Shaping a minibinder for an anti-sigma factor antagonist

The binder covers a mostly helical surface of an anti-sigma factor antagonist from Streptosporangiales. Leucines, alanines and threonines make up much of this patch, alongside a cluster of serines, some charged residues and short stretches of loop. The binder, 71 residues long, lays two helices across it.

Target sequence: MHLASSHLPGITLVTIAGEVDAASSGHLETYLDRVRRGLDEHLIIDVSRLAFLDSSGLSVLLAAATLARAHGADVHLAGLRPSVARLLQITGTVELVRIHGHVRQAVAAVEARRDPAAFGRAEPPEAV

Starting binder: HLSEEEQEELEAEVEREGLRKARELHRKAKKALDKILGLAEGEGDPSEAIEGLHELIESSPEEFVAIRRLV

The predicted pose of the binder on its target:
Amino acid sequence: MHLASSHLPGITLVTIAGEVDAASSGHLETYLDRVRRGLDEHLIIDVSRLAFLDSSGLSVLLAAATLARAHGADVHLAGLRPSVARLLQITGTVELVRIHGHVRQAVAAVEARRDPAAFGRAEPPEAV
Amino acid sequence: HLSEEEQEELEAEVEREGLRKARELHRKAKKALDKILGLAEGEGDPSEAIEGLHELIESSPEEFVAIRRLV
């Protein structure tokens, strides 16, 4: 399991790569707690390189999403791979998180809540 | 009444309590997910267990409301 993070205004971006299981889910939980700057920040998780997730990892993400929603934010998964999508479908949890095709779409969704009129493009900006 | 240091300590305590409740929810959600997967693998009907997980997740923000009122 490889974890990386960065920050935008009101957003904590996290990348999860490799596999999350019972051996690594505790580390993931601690990592998310550490990188979050405040309880009201949106958490965007790039899962495009997440090859495997089990119930241990999914329960961490669900708890993080519930905490964020209690503070007016949410957890967003971007780039969901078929194996992880199947887990969400089997467990009936697809609607308990926000799902996007790419990190940029998740960022745009968060920003559109502040200024819907400024939302003019769905495509990623390649420049500043 | 409260100094800046006392206000920061209160806010930190509220955050720690929120994280503690989230860890408790993590454990409860893990148990619910394992029940759903066990039923799905065993040719059982997981529908009621799925409803129970949704109830757990959707009702938990109300438990966090008291934490927000402290902030």
């Amino acid at each position: 399991m490889h974890l990386a993070s960065s920050h935008l205004p009101g957003i904590t971006l996290v990348t999860i790569a490799g596999e999350v299981d019972a051996a690594s889910s505790g580390h993931l939980e601690t990592y998310l707690d550490r990188v979050r700057r405040g309880l009201d920040e949106h958490l965007i998780i790039d899962v495009s390189r997440l090859a495997f997730l089990d119930s241990s990892g999914l329960s961490v993400l669900l708890a993080a999403a519930t905490l964020a929603r209690a503070h007016g934010a949410d957890v967003h998964l971007a780039g969901l791979r078929p194996s992880v999508a199947r887990l969400l479908q089997i467990t009936g949890t697809v609607e308990l998180v926000r799902i996007h095709g790419h990190v940029r779409q998740a960022v745009a969704a968060v920003e559109a809540r502040r200024d819907p009129a400024a939302f003019g493009r769905a495509e990623p900006p390649e420049a500043v | 009444h409260l100094s800046e240091e006392e206000q920061e300590e209160l806010e930190a305590e509220v955050e720690r309590e929120g994280l503690r409740k989230a860890r408790e929810l993590h454990r409860k959600a893990k148990k619910a997910l394992d029940k759903i997967l066990g039923l799905a693998e065993g040719e059982g009907d997981p529908s009621e267990a799925i409803e129970g997980l949704h109830e757990l997740i959707e009702s938990s923000p109300e438990e966090f409301v008291a934490i927000r009122r402290l902030v």

All structures and outcomes here come from computation, not from measurements of affinity. Each mutant is made from the current lead, the best design so far, and compared with it. Substitutions are always in the binder.

What does H26S do in the first helix? It strengthens predicted binding and is carried forward. The binder's His26 rests against target Glu29, Ser59 and Val60, hydrogen bonding to the first two. Ser26 bonds to Ser59 through both side chain and backbone, and also to the backbone of Val60. A small hydroxyl probably fits this close approach better than a ring.

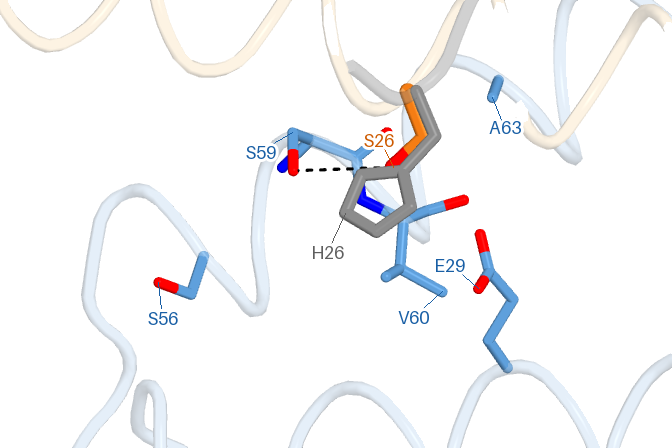
H26S, with the old side chain in gray, the new one in orange, and target residues including Glu29, Ser59 and Val60 in blue. Only one of the repeated predictions is pictured each time, with dashes for its possible hydrogen bonds; the text goes by what most predictions agree on, which may be fewer bonds.

How does E15R, earlier in that helix, fare? Predicted binding is stronger, and this mutant becomes the current lead. Arginine keeps glutamate's contact with target Leu39 and adds a hydrogen bond to the backbone of Arg37. The likely advantage is that arginine can donate bonds to the loop's carbonyls, which glutamate cannot.

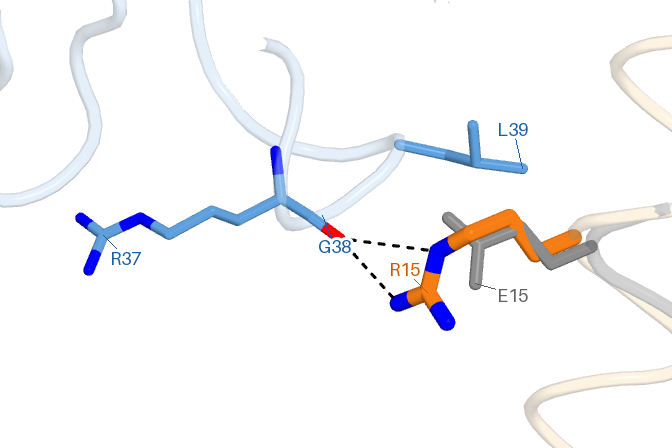
E15R beside target Arg37, Gly38 and Leu39.

What happens with I50Q in the second helix? Predicted binding weakens. Isoleucine lies against target Thr91 and Gly92, while glutamine touches only Thr91, and the binder's Leu33 loses contact with target Leu62. This spot seems to prefer a branched, nonpolar side chain, and Ile50 stays.

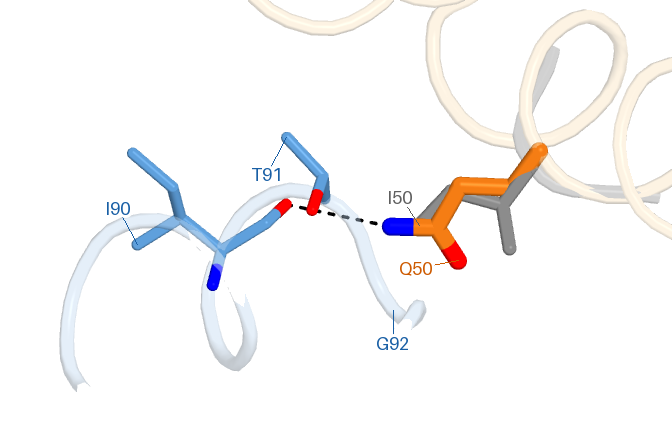
I50Q with target Ile90, Thr91 and Gly92.

And I57F, further along the second helix? This mutant is predicted to bind more weakly and is set aside. Phenylalanine retains isoleucine's contact with target Leu96 and also reaches Leu62 and Thr66. The contacts alone do not explain the loss, though the ring may be too bulky here.

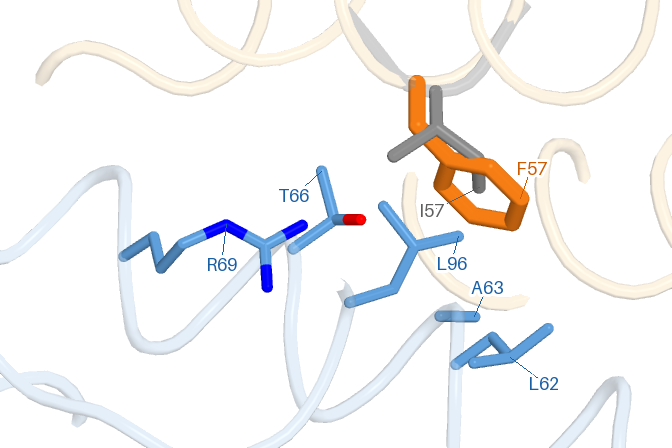
I57F among target Leu62, Thr66 and Leu96.

What comes of I50N? Predicted binding is far weaker, so isoleucine remains. Asparagine trades the packing against target Thr91 and Gly92 for a hydrogen bond to the Thr91 backbone. Taken with glutamine, this suggests that a polar amide is a poor replacement for nonpolar contact at this position.

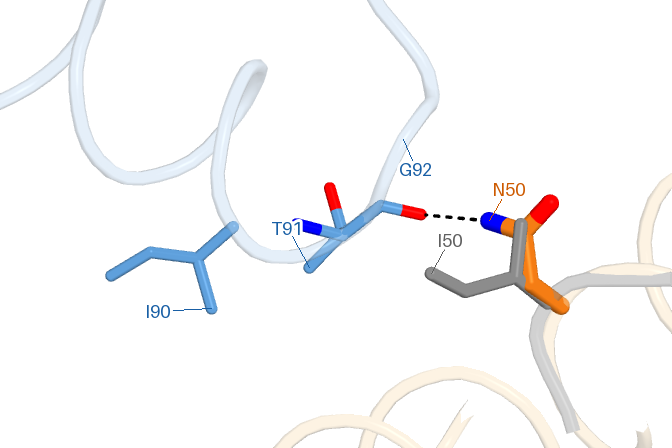
I50N next to target Ile90, Thr91 and Gly92.

How does the second helix take P61F? The mutant has much weaker predicted binding and is dropped. Proline sits against target Thr66, but with phenylalanine the binder cannot be placed reliably, leaving no new contacts to interpret.

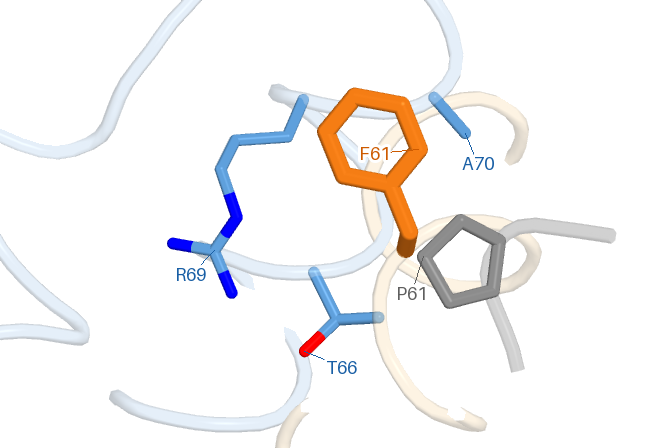
P61F laid onto the earlier design's pose, near target Thr66, Arg69 and Ala70.

What about L25Y, in the first helix? It makes predicted binding far weaker, and leucine stays. Leucine contacts target Ala63 and Thr66; tyrosine adds Leu62 and a hydrogen bond to Thr66. Meanwhile, binder Ile50 and His54 lose touch with target Gly92 and Leu96, respectively. The larger ring may gain local contacts at the expense of the second helix's fit.

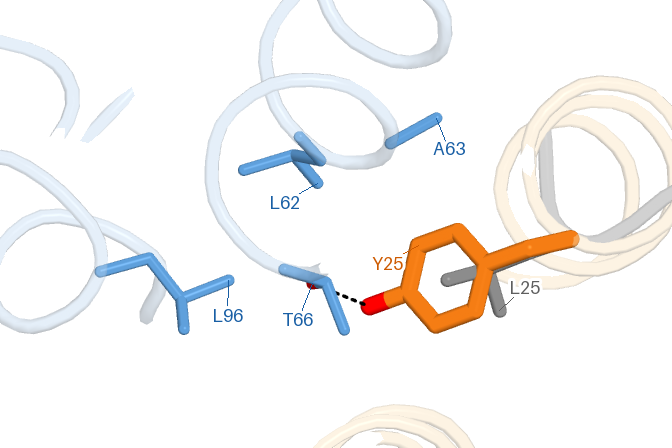
L25Y with target Leu62, Ala63 and Thr66.

What do A22T and K30L do together in the first helix? They weaken predicted binding, and neither is kept. Binder position 22 switches its contact from target Leu67 to Ala63, while Leu30 touches target Ser55 as well as lysine's partner, Ser56. Leucine may be ill suited to these polar neighbors, but the two effects cannot be separated.

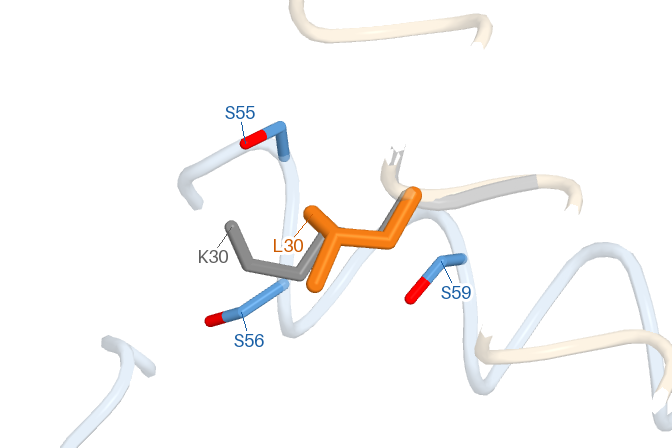
K30L beside target Ser55, Ser56 and Ser59.

Where does G18Q leave the design? Predicted binding is about the same, so the current lead stands. Glycine, in the first helix, only grazes target Leu67, whereas glutamine meets Leu39 and hydrogen bonds to His71. The cost of holding a flexible polar side chain in place may offset those gains.

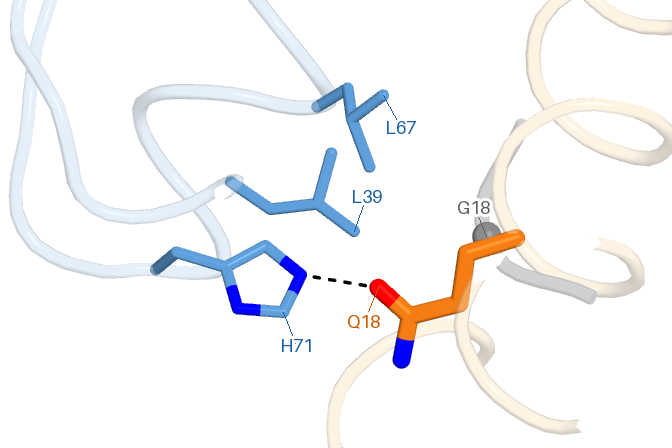
G18Q with target Leu39, Leu67 and His71.

How does R15K combined with L25F turn out? Weaker predicted binding rules the pair out. Like arginine, Lys15 contacts target Leu39 and the Arg37 backbone, and it adds a bond to the Arg36 backbone. Phe25 extends leucine's contacts to target Leu62. However, binder Ala29, Ile50 and His54 lose their packing against target Ser59, Gly92 and Leu96, respectively. The resemblance to L25Y casts suspicion on the ring, although neither substitution is tested alone.

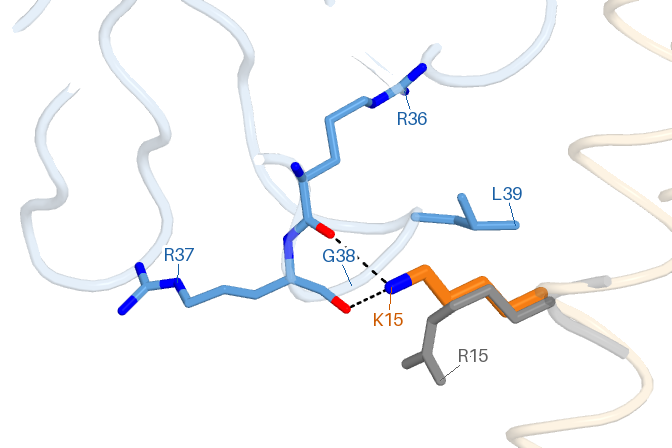
R15K along target Arg36, Arg37, Gly38 and Leu39.

What is the effect of P61Y? Predicted binding becomes far weaker, and tyrosine is not adopted. No trustworthy arrangement of the complex emerges to show what replaces proline's contact with target Thr66. Since phenylalanine behaves alike, a large aromatic ring may not fit here.

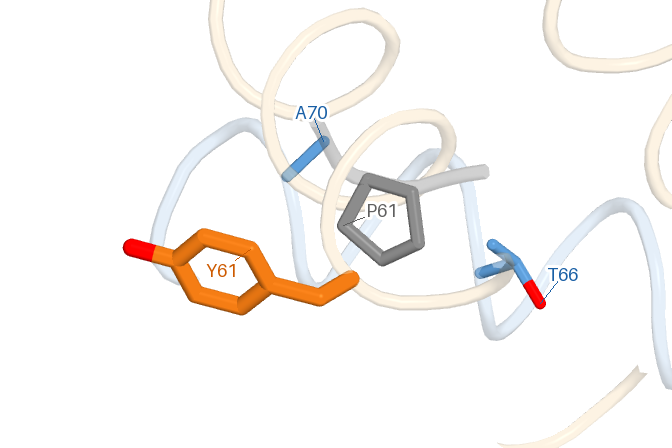
P61Y superimposed on the earlier design's pose, with target Thr66 and Ala70.

What follows from A22K with L53K, one in each helix? Binding is predicted to be much weaker, and both are discarded. Lys22 keeps alanine's contact with target Leu67, adds Ala63 and Ala64, and forms salt bridges with Glu29 and Asp33. Leu53 only brushes target Thr91 and Thr93, and Lys53 finds no lasting partner. Elsewhere, binder Ser26 swaps a bond to target Ser59 for one to Glu29, and binder Ile50 loses both Thr91 and Gly92. A charge at position 53 might unsettle the second helix, but either lysine could be responsible.

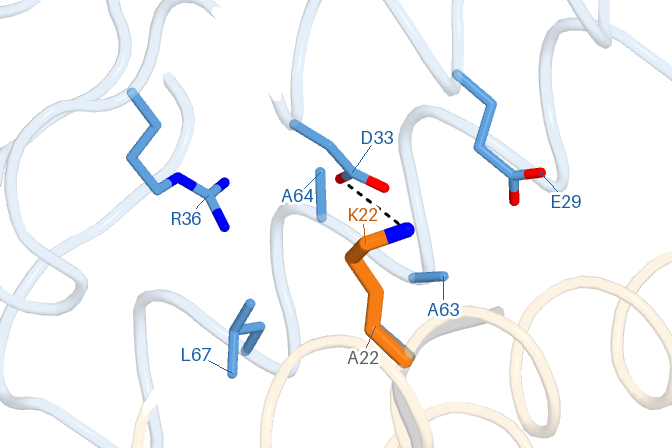
A22K among target Glu29, Asp33, Ala63, Ala64 and Leu67.

How do G18L and P61L fare together? Predicted binding is far stronger, and both enter the current lead. Where glycine hardly reaches target Leu67, Leu18 nestles against it and Leu39. Leu61 extends proline's contact with target Thr66 to Arg69 and Ala70. Binder Ser26 and His54 gain hydrogen bonds to target Glu29 and Glu95, and binder Val65 meets Ala70, though binder Ala22 leaves Leu67. The leucines plausibly fill nonpolar space without the bulk of a ring, but neither can be credited alone.

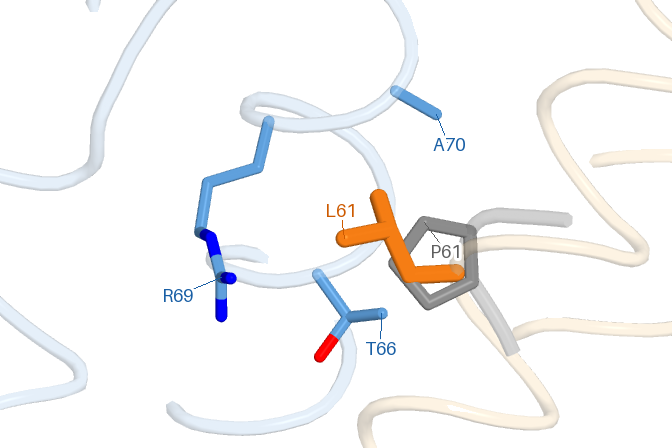
P61L with target Thr66, Arg69 and Ala70.

Does H54R, in the second helix, change anything? Predicted binding is essentially unchanged, and histidine is retained. Arginine preserves the hydrogen bond to the backbone of target Gly92 but gives up histidine's bond to Glu95 and its packing against Glu95 and Leu96. Those additional contacts may therefore matter little.

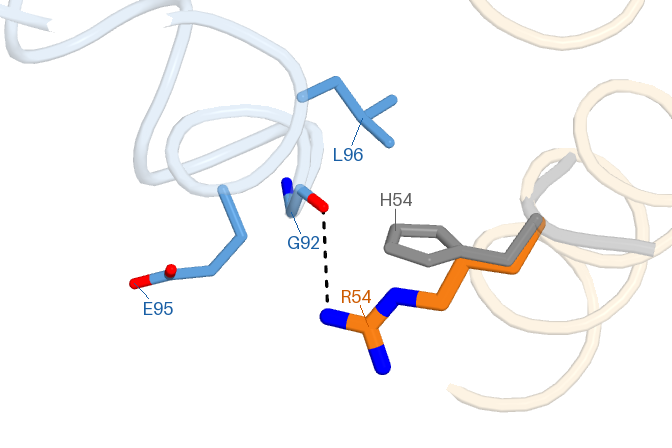
H54R near target Gly92, Glu95 and Leu96.

What does D34E bring to the first helix? It leaves predicted binding far weaker, so aspartate stays. Asp34 hydrogen bonds to target Ser55, while the glutamate mutant has no dependable placement on the target. The charge is the same, which suggests that side-chain length matters, though the cause remains uncertain.

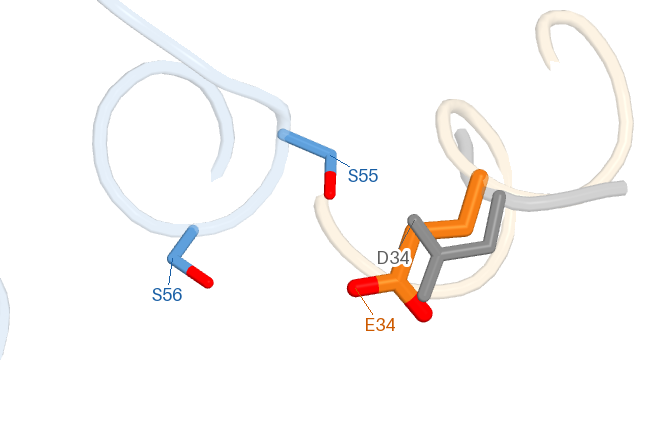
D34E laid onto the earlier design's pose, beside target Ser55 and Ser56.

And L25W? Predicted binding is much weaker, and the mutant is rejected. Leucine fits against target Ala63 and Thr66, but with tryptophan the binder's position is too uncertain to assign contacts. Every mutant with an aromatic residue here loses ground, consistent with limited room.

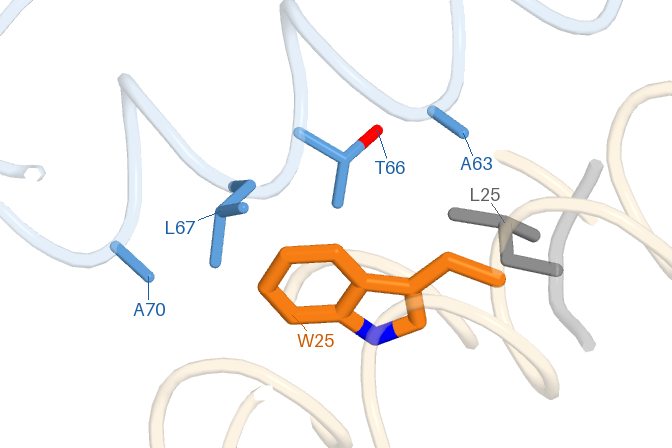
L25W overlaid on the earlier design's pose, with target Ala63, Thr66, Leu67 and Ala70.

How does L19M in the first helix compare? Predicted binding holds about level, and the current lead keeps leucine. Both side chains lean on target Asp33, so they appear to do the same job. Binder Ile50 also loses target Gly92 here, suggesting that this lost contact cannot by itself explain the weaker mutants.

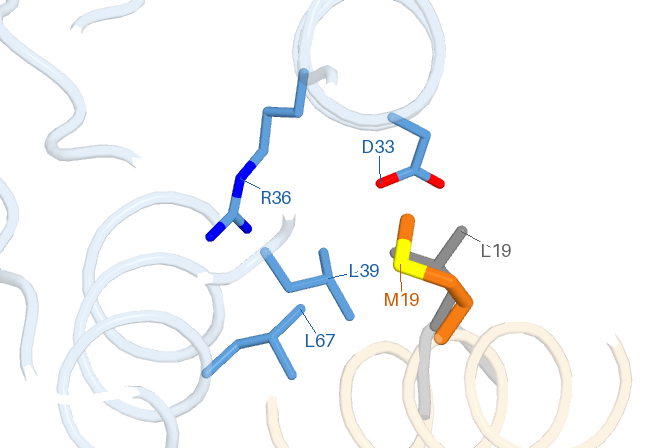
L19M with target Asp33, Arg36, Leu39 and Leu67.

The best design overall carries E15R, G18L, H26S and P61L. Its predicted binding is far stronger than that of the starting binder, and its interface is modelled with confidence.

Final binder: HLSEEEQEELEAEVRRELLRKARELSRKAKKALDKILGLAEGEGDPSEAIEGLHELIESSLEEFVAIRRLV

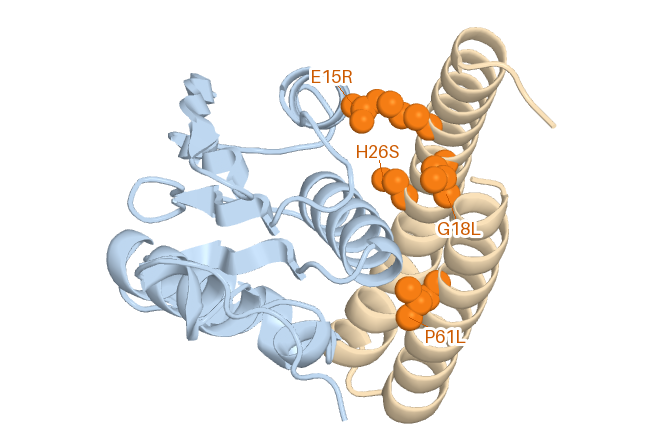
The final complex, with the target in pale blue, the binder in pale orange and side chains that differ from the start as orange spheres.

What does this target want from a binder? The predictions favor a broad aliphatic face. Binder Leu25 covers target Ala63 and Thr66, binder Leu33, Ile36, Leu37 and Ile50 surround target Thr91, and binder Ile57 meets target Leu96. Leu18 and Leu61, favored as a pair, extend this face to target Leu39, Leu67 and Ala70, alongside the binder's Phe64.

Among polar contacts, the predictions favor a long donor, Arg15, for the target's loop backbone, a small Ser26 by target Ser59, and a short Asp34 by target Ser55. Binder positions 19 and 54 tolerate methionine and arginine, respectively. The predictions argue against aromatic rings at 25, 57 and 61, amides at 50, a longer acid at 34 and paired lysines at 22 and 53, even where such changes add local contacts.